A nanobody against the Campylobacterales UPF0102 protein CQA42_01165

The starting design is a 126-residue nanobody that rests on the UPF0102 protein CQA42_01165 mainly through CDR3, spanning a helix and a neighbouring strand. All structures and changes in binding described here come from computation, not experiment.

Target: MKNNKLSSRQKGNIAENRAKEYLLDNGFEIITSNYYTPYGEIDIIATKDNIYHFIEVKSGDKIEPLLNITQKKLERIYKSIDIYLSKNNIDVIYSVDVIRICRDKIDFFSNVSYG

Starting design: EVQLVESGGGLVQPGGSLRLSCAASGRTFGIRRMAWFRQAPGQEREFVAGISVSDGSTLYADSVRGRFTNSRDNSKNTLYLQMNSLRAEDTAVYYCAASLVLAPDTLDREDVYSYWGQGTLVTVSS

The predicted pose of the binder on its target:
Amino acid sequence: MKNNKLSSRQKGNIAENRAKEYLLDNGFEIITSNYYTPYGEIDIIATKDNIYHFIEVKSGDKIEPLLNITQKKLERIYKSIDIYLSKNNIDVIYSVDVIRICRDKIDFFSNVSYG
Amino acid sequence: EVQLVESGGGLVQPGGSLRLSCAASGRTFGIRRMAWFRQAPGQEREFVAGISVSDGSTLYADSVRGRFTNSRDNSKNTLYLQMNSLRAEDTAVYYCAASLVLAPDTLDREDVYSYWGQGTLVTVSS
Repeated sequence: MKNNKLSSRQKGNIAENRAKEYLLDNGFEIITSNYYTPYGEIDIIATKDNIYHFIEVKSGDKIEPLLNITQKKLERIYKSIDIYLSKNNIDVIYSVDVIRICRDKIDFFSNVSYG
Repeated sequence: EVQLVESGGGLVQPGGSLRLSCAASGRTFGIRRMAWFRQAPGQEREFVAGISVSDGSTLYADSVRGRFTNSRDNSKNTLYLQMNSLRAEDTAVYYCAASLVLAPDTLDREDVYSYWGQGTLVTVSS
């Protein structure tokens, strides 16, 4: 029986798929994903209660690396968010979040740019 | 989890027709988009046709526009692909895919599709 090969993109999508399911189960609507800009990629863009959430998905990572996002990475994320908001003519409150997936555990860290 | 099962593939002569079906089961309440992709031997997988669940809007690859029709039965969570005027270059494994992503301008982006079927083979003989 031939093995069903997964591309590198498909393997990365497994974690992102679990994150998307988690978000739906928690009342979010997923607007888009894998949003590319010259400054990088936003993994998931979602909404809940009229708040936009720009979400990075990490799998297998420890909680502590989440709290140590570099200033340079945050600047790139904000530039990508600005592009998205401008392109879609959006002027609303937003949050930058992280979803961490470790085996069977999913953690949601909201508004990590301030905490 | 969503499970997708394709059916309806087979051998057909050039100029013939086939109808593919894709039955979705599991947590289907979150599906926002469904699409068909295909992969010919030695080729990369390519987009064929997509449909948005919310408003029924469709997108077709240029190579199939006017020959293939994508449709969905909401009551059965089933996606259909009516393939008419088949050509040898339509020979491929056809995959059904589903996405939890709402944005309509990404119907043809493979990387937004969360769930994939095992595929069904369509062979258009010489």

Numbering is sequential along each chain, not by an antibody scheme. On the target's helix, CDR1 residue R27 forms salt bridges with E21 and D25, while in CDR3, L100 lies against K20, E21 and L24, S114 hydrogen-bonds to N17, and Y115 to E21. Binder L102 and A103 pair backbone to backbone with the target's strand at I30 and I31, and V101 rests on target T32. Further along, binder R109 hydrogen-bonds to the backbone of target S33 and N34, and binder D111 to target Y36.

The first mutant, R27F with D111G, falls far behind the start in the prediction. It has no reliable pose, but phenylalanine cannot form salt bridges with the target's E21 and D25, and glycine has no side chain to reach its Y36.

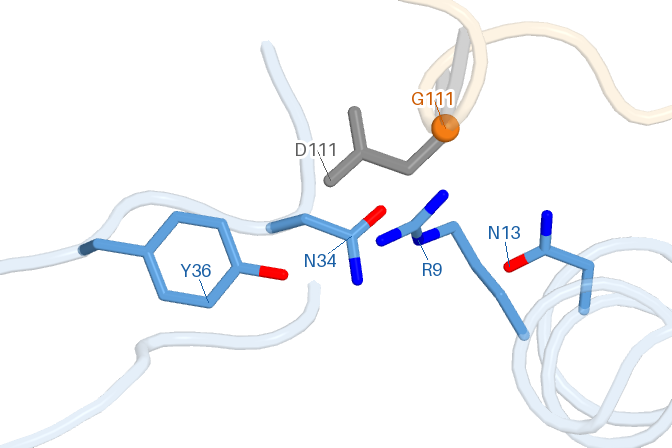
D111G, overlaid on the earlier pose near target N34 and Y36, with the old side chain gray, the new one orange and target residues blue. These views use one predicted model apiece and draw its polar contacts as dashes; some don't hold up in repeat predictions, and the text doesn't count them.

With A103I, D111L and S114N, predicted binding is much weaker, and the binder's placement is uncertain. Leucine cannot replace the hydrogen bond to target Y36, and the other mutations add bulk beside the target's strand and N17. Any of them could be responsible.

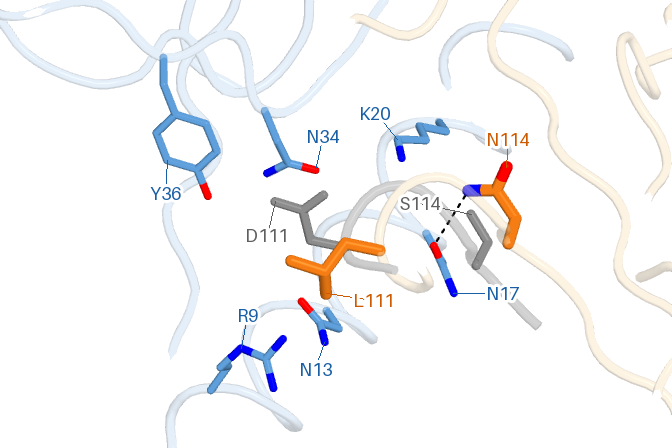
S114N and D111L with target N13, N17, N34 and Y36.

The combination of D111F, S114M and Y115W underperforms in silico, also without a dependable pose. Larger, greasier side chains replace those that hydrogen-bonded to target Y36, N17 and E21, which may suit this polar surface poorly.

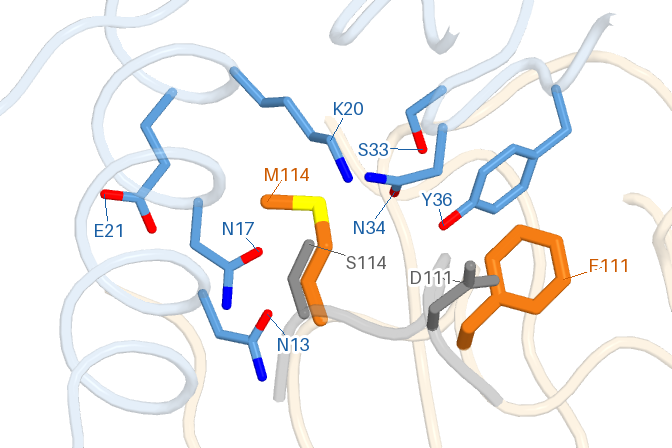
S114M and D111F with target N17, E21, N34 and Y36.

L102I with S114G comes out ahead in the prediction and becomes the best design so far. I102 keeps the backbone bond to target I30 and lies against E29 and I30 rather than E29 and I31. Its branching may favor an extended, strand-like backbone. G114 retains only the backbone bond to target N17, against which binder Y115 now settles, and the backbone of framework residue E1 bonds to target E21. Neither mutation can be credited separately.

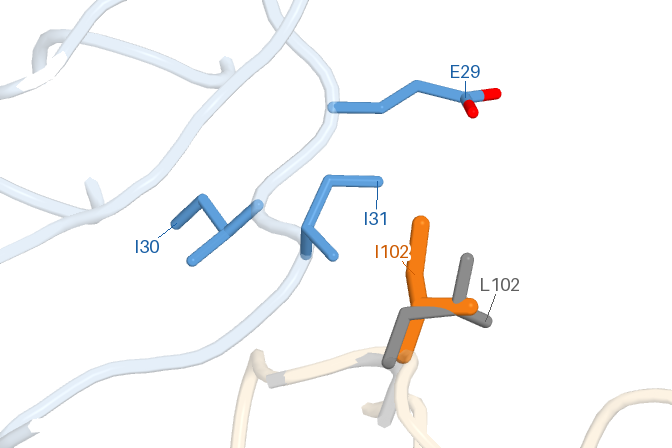
L102I with target E29, I30 and I31.

Adding R33L, A103D and D108P improves the modelled interface, and all three are carried forward. Binder positions 33 and 108 make no lasting contact with the target before or after, and D103 keeps alanine's backbone bond to target I31. Binder D111 now rests against target N34, while the E1 bond disappears. These contacts do not explain the gain, though proline might stiffen CDR3.

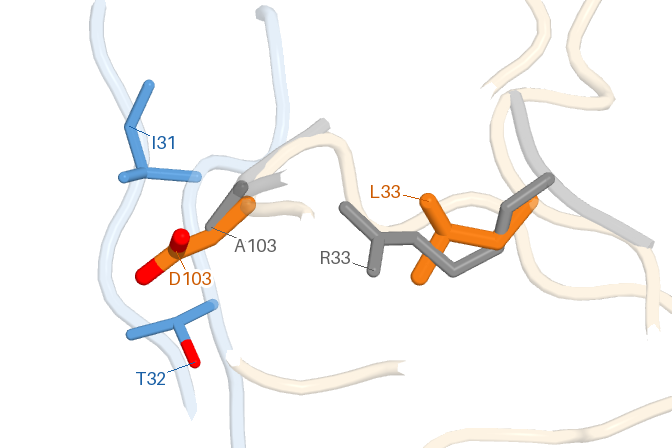
A103D and R33L, with target I31 and T32.

For D103K with Y115H, predicted binding is sharply reduced, and no trustworthy pose emerges. Lysine reverses the charge beside target I31, and the shorter histidine may not reach target E21 as tyrosine does.

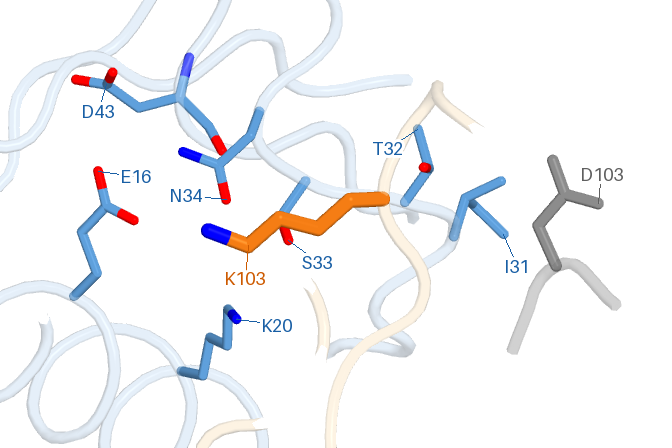
D103K, overlaid on the earlier pose near target I31, T32 and S33.

The mutant carrying F29R, D103W and V112M lands far behind in the prediction, its position on the target unresolved. Binder F29 only grazed target D25, and V112 target K20 and S33, so little direct contact is at stake there. Tryptophan may crowd the backbone pairing with target I31, or the mutations may reshape the loops.

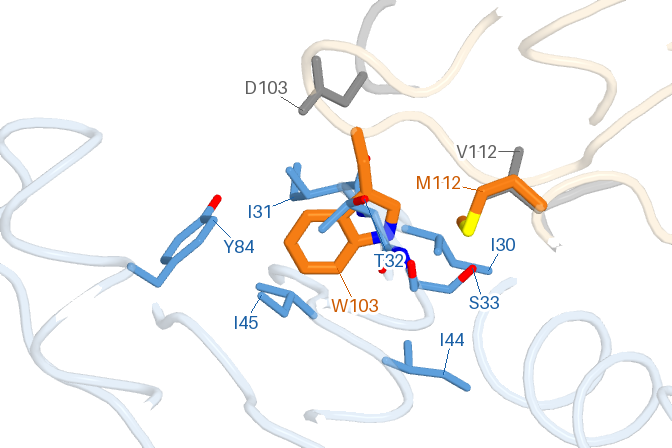
D103W and V112M, overlaid on the earlier pose near target I30, I31, T32 and S33.

With R27Y, L100F and G114Y, the modelled interface deteriorates. F100 covers the same target residues as leucine, and Y114 spreads over target N13, I14 and N17 but lacks glycine's backbone bond. Y27 offers target D25 a neutral hydrogen bond in place of arginine's salt bridges. Binder Y115 gains a bond to target N17, while D111 leaves target N34. The added aromatic surface apparently does not repay what is lost.

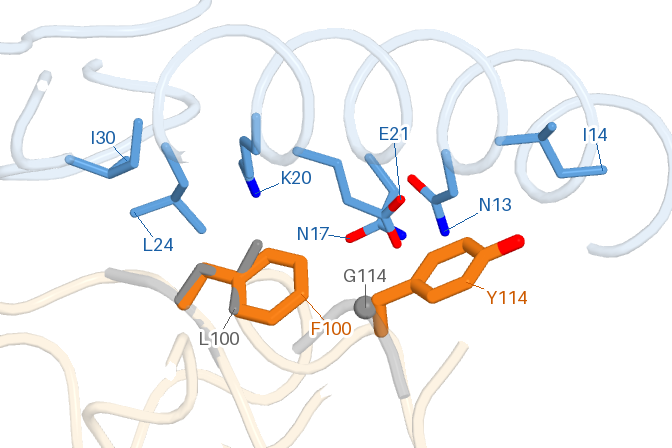
L100F and G114Y with target N13, I14, N17, K20, E21 and L24.

L100Y with P104E leaves predicted binding essentially unchanged, and neither is kept. Y100 stays against target E21 and L24 and adds a hydrogen bond to E21, but loses contact with K20, possibly an even trade. The E1 bond returns, and binder position 104 has no persistent target contact with either residue.

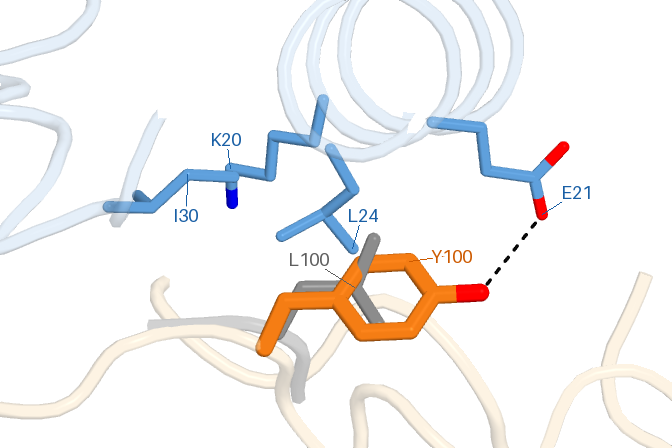
L100Y with target K20, E21, L24 and I30.

R27Y paired with T106E underperforms badly in silico and yields no credible pose. Binder T106 only brushed target T32. Removing arginine and adding glutamate makes the binder more negative, plausibly a poor match for a site bearing E21, D25 and E29.

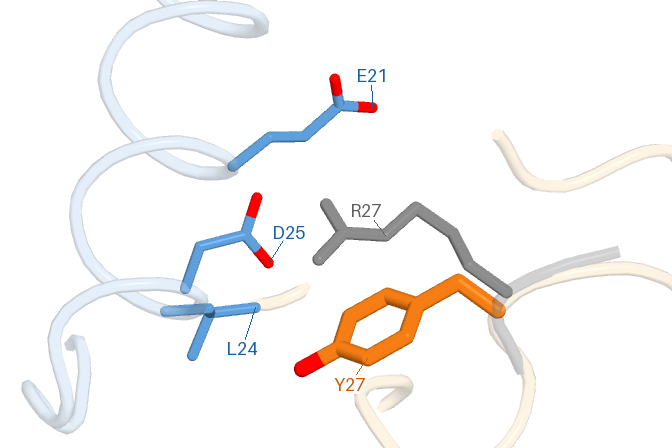
R27Y, overlaid on the earlier pose near target E21, L24 and D25.

Predicted binding is far weaker with D103H, D111N and Y115F. H103 keeps the backbone bond and adds contact with target I31, and binder R109 gains a bond to target T32. However, N111 only skims target N34 and Y36, and F115 lacks the hydroxyl that bonded to target E21. Binder R27 and I102 also stop packing against target E21 and I30, respectively, suggesting a wider loosening.

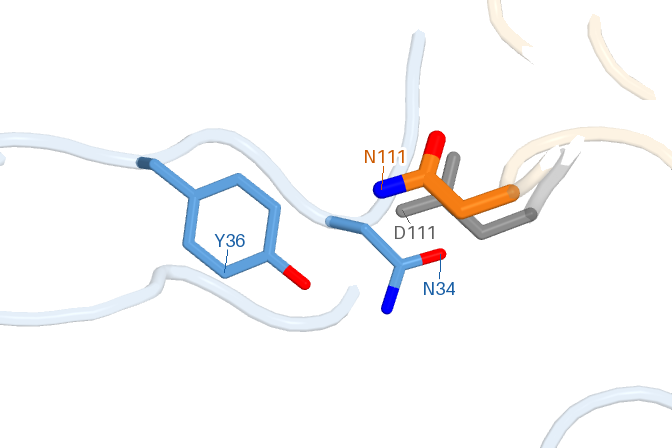
D111N with target N34 and Y36.

Combining L100I, R109S and Y115H puts the design well behind in the prediction, by a large margin and with no settled pose. Serine is probably too short to replace arginine's bonds to the target backbone at S33 and N34. Isoleucine and histidine may also fit the target's helix less well than the residues they replace.

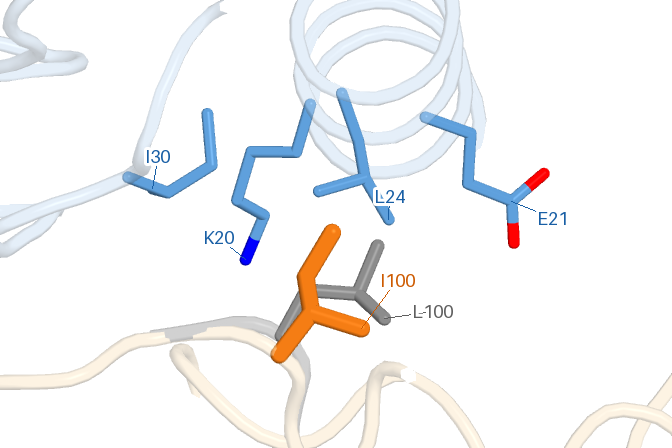
L100I with target K20, E21, L24 and I30.

G30S, L100Y and T106V together outperform the best design so far in silico and are carried forward. Y100 again exchanges contact with target K20 for a hydrogen bond to E21, and the E1 bond reappears. Binder S30 and V106 remain marginal to target L24 and T32. Binder R27 shifts its packing from target E21 to L24, and R109 gives up its bond to target S33 while settling against Y36. Since L100Y brought no gain alongside P104E, tyrosine alone cannot be credited.

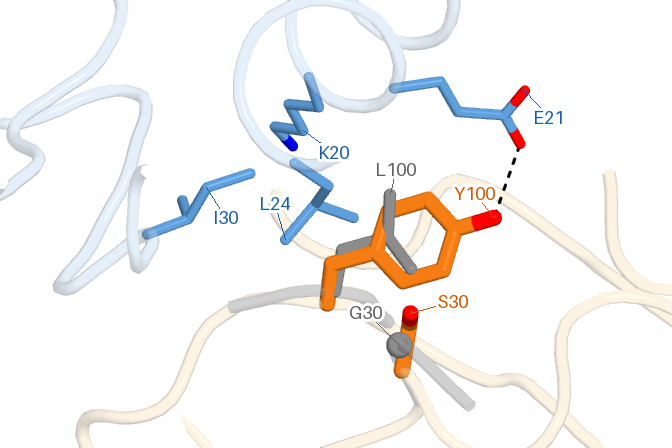
L100Y and G30S with target K20, E21, L24 and I30.

After Y100V and V101G, the modelled interface deteriorates severely, and the pose is no longer well defined. Valine cannot hydrogen-bond to target E21 and offers less surface to L24, while glycine removes the side chain resting on T32.

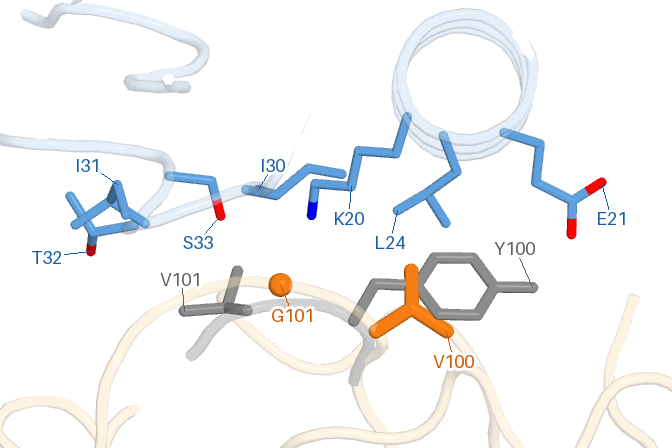
Y100V and V101G, overlaid on the earlier pose near target E21, L24 and T32.

With I102V and G114I, predicted binding is greatly reduced. V102 still touches target E29, I30 and I31, but lacks the backbone bond that I102 by now makes to I31. I114 leans on target N17 without glycine's backbone bond. Binder Y100 and R109 regain target K20 and S33, but the bonds from Y100 and E1 to target E21 vanish, as does R27's contact with target L24. The binder seems to sit differently on the helix.

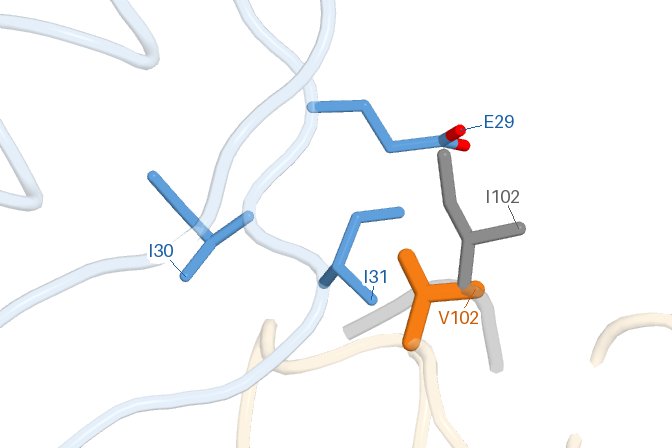
I102V with target E29, I30 and I31.

The best design overall carries G30S, R33L, L100Y, L102I, A103D, T106V, D108P and S114G. Its predicted binding is much stronger than the start's, and its interface is modelled with confidence.

Final design: EVQLVESGGGLVQPGGSLRLSCAASGRTFSIRLMAWFRQAPGQEREFVAGISVSDGSTLYADSVRGRFTNSRDNSKNTLYLQMNSLRAEDTAVYYCAASYVIDPDVLPREDVYGYWGQGTLVTVSS

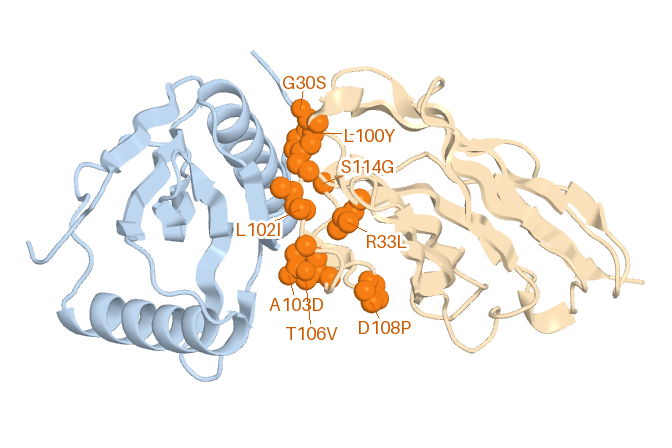
The final complex, with the target pale blue, the binder pale orange and side chains that differ from the start as orange spheres.

Every mutant combines mutations, so preferences at single positions are inferences. Along the target's strand, the predictions favor backbone pairing with I30 and I31, supported by binder V101, I102 and a compact residue such as aspartate at 103. On the helix, they favor arginine at binder position 27 for target D25, tyrosine or leucine at 100 over L24, tyrosine at 115 bonding to E21, and glycine at 114 beside N17. Near target N34 and Y36, they favor keeping binder R109 and D111. The changes to avoid are those seen only in mutants predicted to be weaker: replacing R27, R109, D111 or Y115, putting valine or isoleucine at 100, stripping the side chain from 101, and adding bulk at 103 or 114.